Side-chain replacements in a minibinder against a TNase-like domain

A surface that mixes acids and bases poses an awkward chemical problem: a binder side chain that pairs with one charge may be repelled by its neighbour, and each buried polar group must be compensated for the water it loses. The site studied here, on a TNase-like domain-containing protein from Paracoccaceae, was such a surface, with arginines and carboxylates interspersed among aromatic rings.

The target sequence was: MLQTQQARDRVGGVAHVIDGDTLDINGTRIRMFGIDAPEGRQTCRRDRSDWACGEASTDALVKVVDRREVRCEQRDTDRYGRVVAECWNGNRNLNAWMVAEGWAVAYRQYGGAIYDAEEQAAKDARRGVWSSRFDMPWDWRKRASGS

The starting design was a helical minibinder of 94 residues: SGLVARYRRLVNRRYEVEVRLRDLEDQGYRRYAGYSIPARQAAIERTPEYAEMVALMAELYALERQVHRTENRLKRAYRGDPREFKRIVREIYR

Folding the sequences together gives this model.
Amino acid sequence: MLQTQQARDRVGGVAHVIDGDTLDINGTRIRMFGIDAPEGRQTCRRDRSDWACGEASTDALVKVVDRREVRCEQRDTDRYGRVVAECWNGNRNLNAWMVAEGWAVAYRQYGGAIYDAEEQAAKDARRGVWSSRFDMPWDWRKRASGS
Amino acid sequence: SGLVARYRRLVNRRYEVEVRLRDLEDQGYRRYAGYSIPARQAAIERTPEYAEMVALMAELYALERQVHRTENRLKRAYRGDPREFKRIVREIYR
């Protein structure tokens, strides 16, 4: 039991970025706790044109991870056994960074209240998606999945 | 070619499954936001959506293997033209 809990509590290694809130470390998919990034195919609207904000969010995470070692601390296992975690590159909390730069929103449905200050800062500075109009990622998913 | 068409089909289906799974998760988190962790888990397991999520997870696991195998076959088929391999993959993941 203790070994199992320790194994689930920490995951570390060179991360492969799947999208703006999902990493793969050594074959383990990590959902980044408390944040929600635009989906990879999601677009956001600026005054006269759409822009690929899902791709931009993914690229931002790729850039900040910079093929370096990422350390994740598991906050939960979802009901399907997937790891939900806060992740660091060195001393940088990647979850908080994604919200602060406007590349993800706080996911208050599950744990995102801890990033309220980061989200407000991103909104005030009109960073990332906050420079535009956009559907919240959960609303976009509902429409894309036909729910 | 048939290999490219199969790869595209698998990648697109994986994306659809991932989006549907995340939407179902959104619903569950909203519905049971006030529950303790054990109570939420028990409540979710009793929903009809749970059976769909279990089936989608199994499909996702199988799709990950199929995507990996098919990508490796595609890479080998384009060994003499790695730029074309990269172009195909980018177009499929757009």

Each candidate carried one replacement and was compared with the incumbent, the best design up to that point. All structures were modelled, and all outcomes came from computed interface scores rather than experiments.

D26I, in the binder's first helix, was far inferior to the starting design by the score. The aspartate had formed a salt bridge with target R141, hydrogen-bonded to Y107 and rested against W138, although it also lay near the target's acidic D36. Isoleucine could supply neither polar interaction, which may explain why the candidate could not be placed reliably on the target.

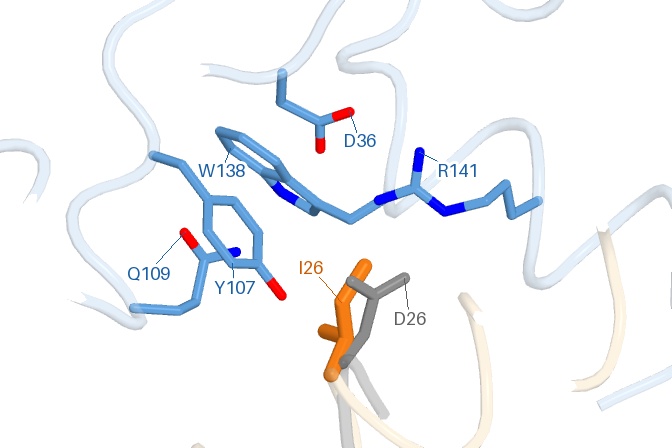
D26I overlaid on the earlier pose, with the old side chain gray, the new one orange, and target D36, Y107, Q109, W138 and R141 blue. These views use one predicted model apiece and draw its polar contacts as dashes; a bond that most other predictions lack is treated as absent in the text.

Y15L, in the same helix, was predicted to destabilize the complex. Leucine lay against target R41 as the tyrosine had, but elsewhere the binder lost packing with target R79 and Y80 while gaining a hydrogen bond to R79. A branched aliphatic group perhaps covered the arginine less well than a flat ring.

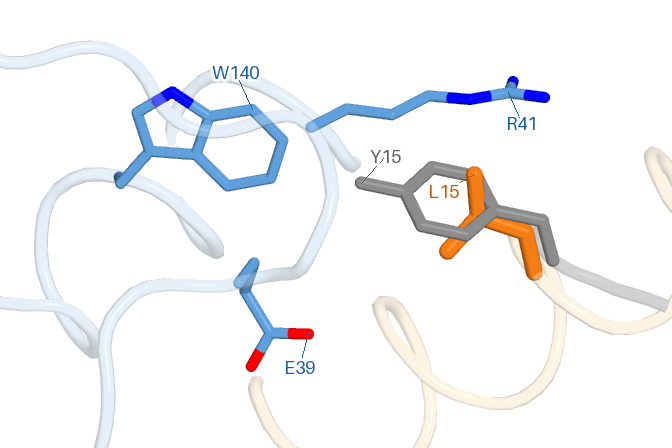
Y15L beside target E39, R41 and W140.

With D26Y, the score fell far below the incumbent's. No dependable binding geometry emerged, so the tyrosine's contacts could not be assigned. A large neutral ring was presumably no better able than isoleucine to replace a compact carboxylate between target Y107 and R141.

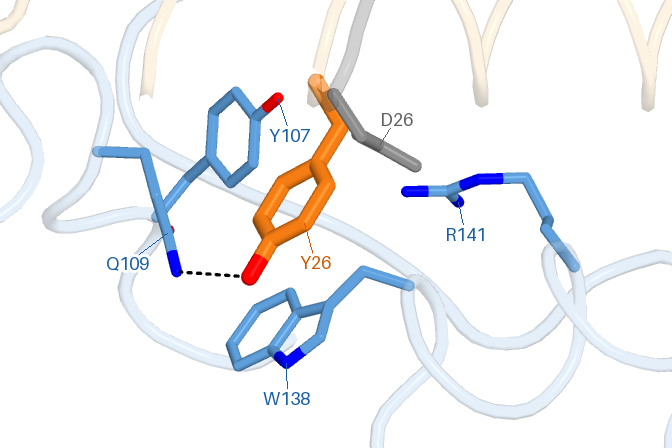
D26Y with target Y107, Q109, W138 and R141.

E18N, also in the first helix, proved inferior by the score. The glutamate's salt bridge to target R29 disappeared, and the shorter, neutral asparagine only grazed target D19 and E39. Binder R30 also came near the like charge of target K142, so the penalty could not be assigned to the missing bridge alone.

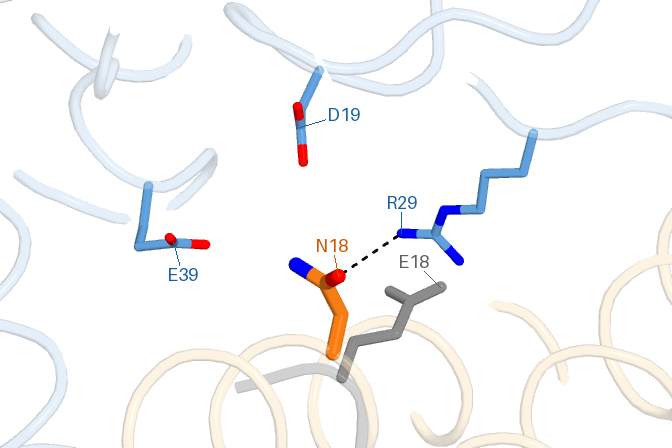
E18N among target D19, R29 and E39.

Destabilization was predicted for R20N. From the first helix, the arginine had lain along target S145 and hydrogen-bonded to S147, whereas asparagine scarcely reached S145. Side-chain length probably mattered, although contacts were also gained and lost elsewhere.

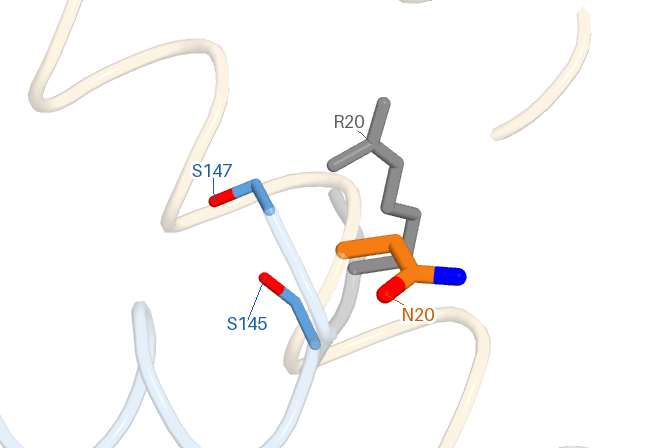
R20N near target S145 and S147.

E18W was predicted to destabilize the complex severely. Tryptophan exchanged the salt bridge with target R29 for a hydrogen bond to target E39, and binder Y15, V19 and R22 each gained an interaction. These contacts did not explain so large a penalty, though a bulky indole may have been costly among so many charges.

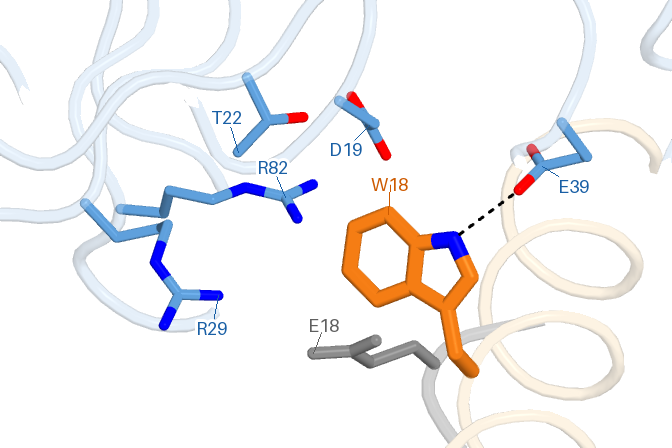
E18W with target D19, T22, R29, E39 and R82.

The E25H candidate was far inferior by the score. This first-helix glutamate had bridged to both R31 and R82 of the target, and with histidine the binder's placement became uncertain. A mostly neutral imidazole seemed a poor partner for two arginines, even if it avoided repulsion from target D78.

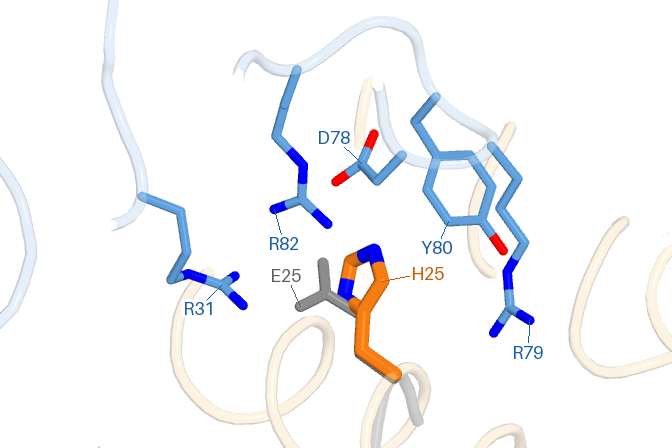
E25H overlaid on the earlier pose, with target R31, D78, R79, Y80 and R82.

Y15F was predicted to stabilize the complex, and this candidate became the incumbent. Tyrosine had packed against target R41 alone, while phenylalanine also engaged E39 and W140. Removing the hydroxyl apparently let the ring settle more closely among these three side chains while keeping the flat face that leucine lacked.

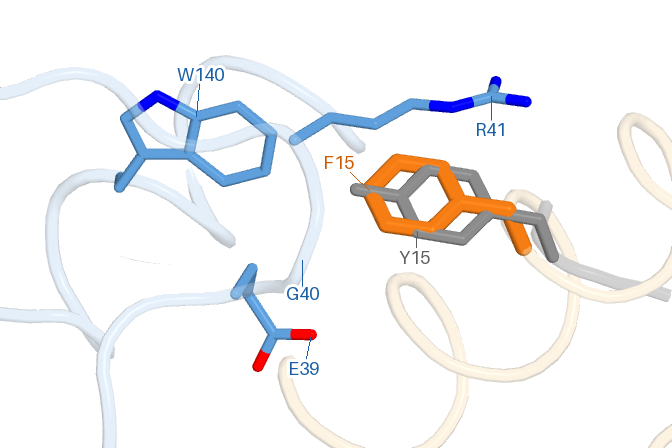
Y15F beside target E39, G40, R41 and W140.

Y93K, in the fourth helix, was superior by the score and was carried forward with Y15F. The tyrosine had only brushed target R41 and E55, and the lysine side chain made similarly marginal contact with R41. Elsewhere, binder E45 gained packing and a salt bridge with target R79. The local contacts offered little explanation, so the benefit may have been indirect.

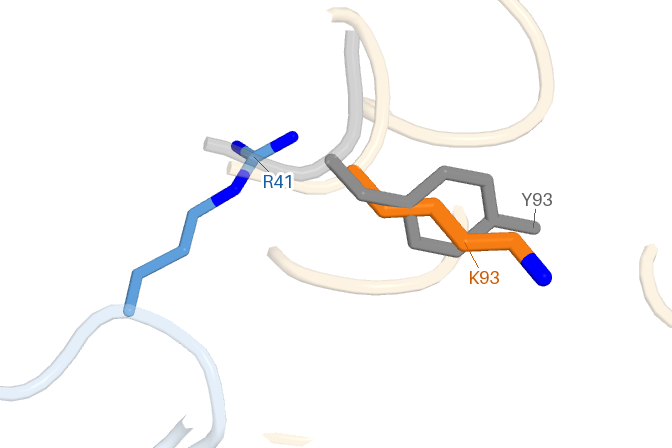
Y93K near target R41.

E18N, applied now to the Y15F/Y93K incumbent, left the score essentially unchanged and was not retained. In this background the glutamate paired with target R29 but also lay near the acidic target D19. Asparagine, just touching target E39, gave up both attraction and repulsion. These may have cancelled, which would account for the difference from its earlier result.

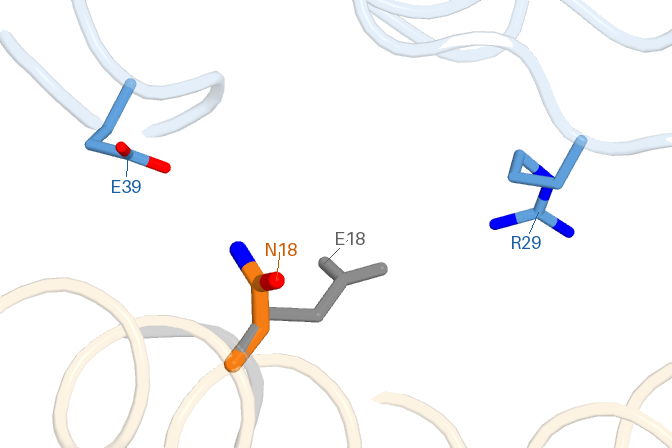
E18N with target R29 and E39.

M57L, in the third helix, was predicted neither to stabilize nor to destabilize the complex, so methionine stayed. Leucine kept the packing against target Y80 and lost that against R82, suggesting that the methionine's extra reach contributed little.

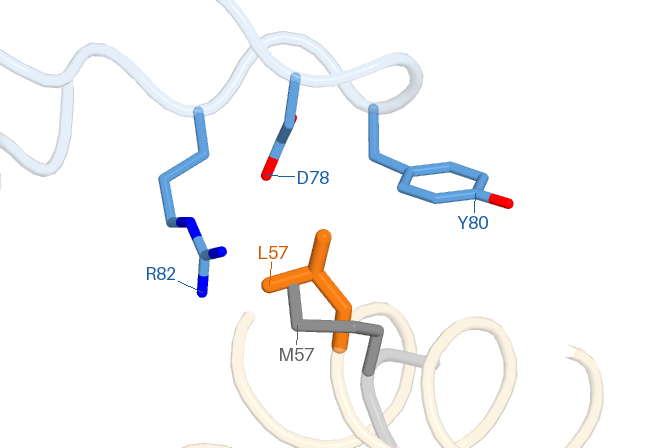
M57L beside target D78, Y80 and R82.

For F15E, the prediction was a large destabilization. Where the ring had met target E39, R41 and W140, glutamate found no consistent partner. The binder shifted, its R22 losing contacts with target R31 and D36 and its D23 losing packing with target R141. A carboxylate was probably unwelcome near target E39, and the ring may have helped hold the first helix in place.

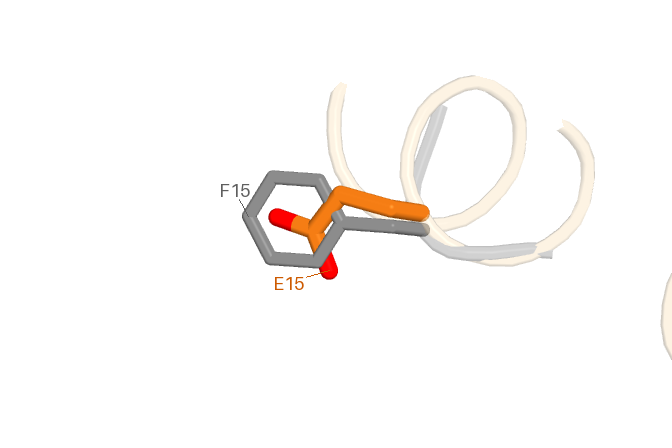
F15E with the old binder overlaid on the new pose and no target residue near enough to draw.

Y29P was inferior to the incumbent by the score. The tyrosine had spanned target Y107, Q109 and Y110, of which proline reached only Y110. Second-helix residues I37, R40 and Q41 of the binder also lost their target contacts. Both the smaller surface and proline's tendency to disturb a helix, here the first, were plausible causes.

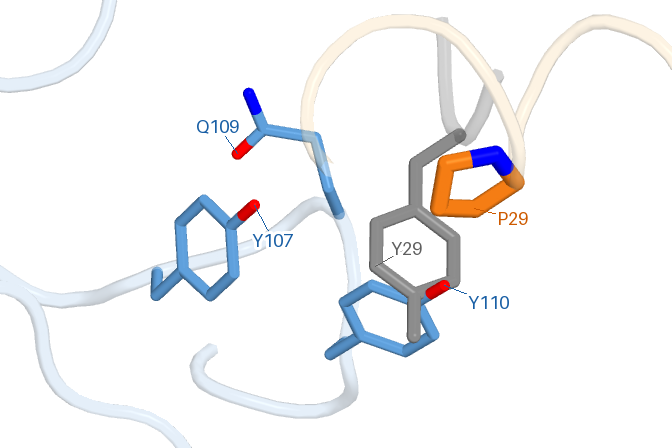
Y29P with target Y107, Q109 and Y110.

E64D, in the third helix, was predicted to stabilize the complex and joined Y15F/Y93K in the incumbent. Aspartate preserved the salt bridge to target R29, despite now lying near the target's acidic D24. Binder Y61 gained packing against that same arginine, while binder R90 gained packing with target E55 and a salt bridge to D59. The shorter acid may have allowed a closer approach that outweighed the repulsion.

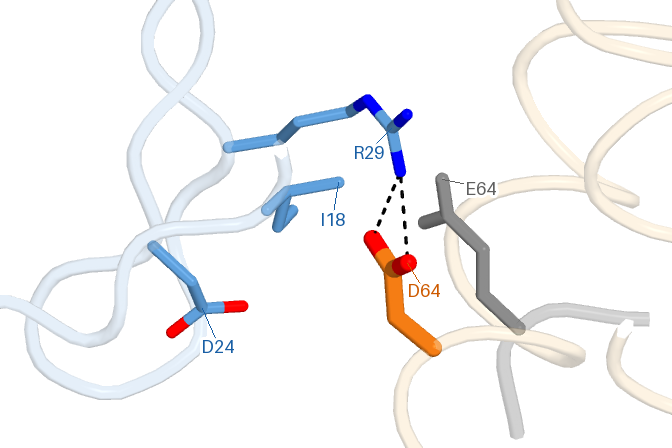
E64D among target I18, D24 and R29.

L60D, one helical turn away, gave an inferior score. Leucine had rested against target R29, but aspartate made no lasting contact, and binder Y61 lost its packing there too. Despite the opposite charges, no salt bridge formed, suggesting that this position served the arginine better as a nonpolar surface.

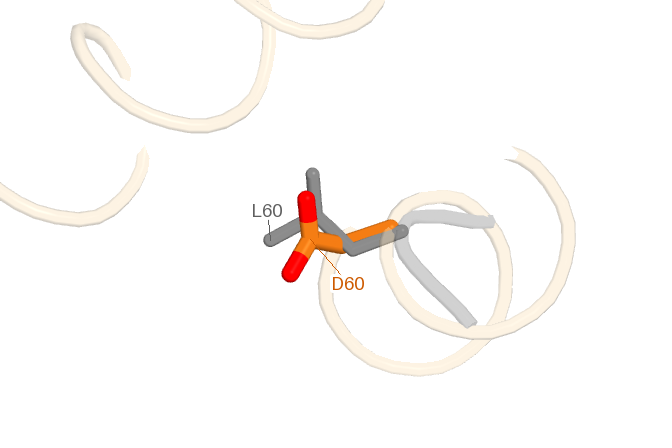
L60D with the old binder overlaid on the new pose and no target residue within drawing range.

Y50F, in the third helix, scored about level with the incumbent and was not adopted. Tyrosine had only skimmed target R79 and Y80, whereas phenylalanine packed against Y80. Binder R94 gained contact with target E55, but binder R30 approached the like-charged target K142, and these changes possibly offset one another.

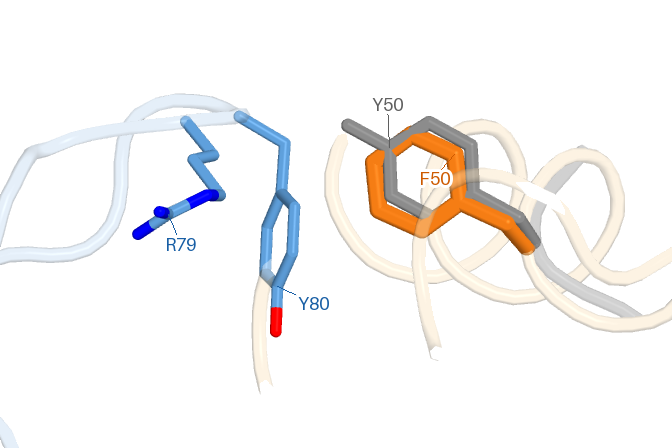
Y50F near target R79 and Y80.

The best design of the series was Y15F/E64D/Y93K, which was far superior to the start by the score and had a confidently predicted interface.

Its sequence was: SGLVARYRRLVNRRFEVEVRLRDLEDQGYRRYAGYSIPARQAAIERTPEYAEMVALMAELYALDRQVHRTENRLKRAYRGDPREFKRIVREIKR

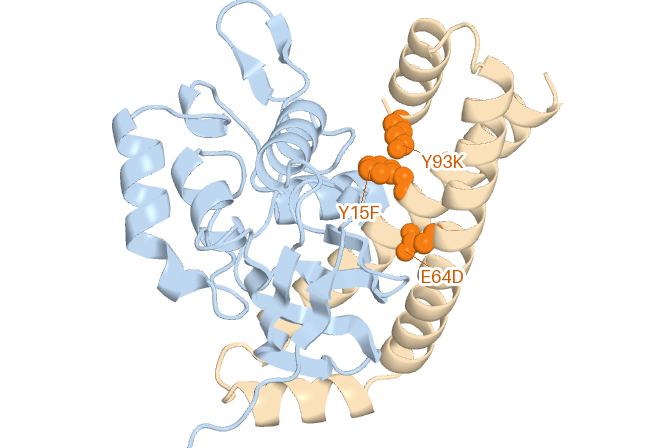
The whole final complex, with the target pale blue, the binder pale orange and the Y15F/E64D/Y93K side chains as orange spheres.

Overall, the predictions favored an interface carried by the binder's first helix, with acids at positions 25 and 26 facing target R31, R82 and R141. They favored aromatic rings on either side: phenylalanine at 15 against target E39, R41 and W140, and tyrosine at 29 against target Y107, Q109 and Y110. Arginine was preferred to asparagine at 20, while the value of glutamate at 18 depended on the background. Binder R22 paired with target D21, D36 and E39 in the final model, but was never varied.

Beyond that helix, the predictions favored meeting target R29 with a short acid at 64 and a nonpolar side chain at 60, and preferred lysine to tyrosine at 93. Positions 50 and 57 tolerated conservative replacements. The changes to avoid, by the same predictions, were removal of the acid at 25 or 26, loss of the ring at 15, tryptophan at 18, proline at 29, and a carboxylate at the packing positions 15 and 60, even though each lay beside a target arginine.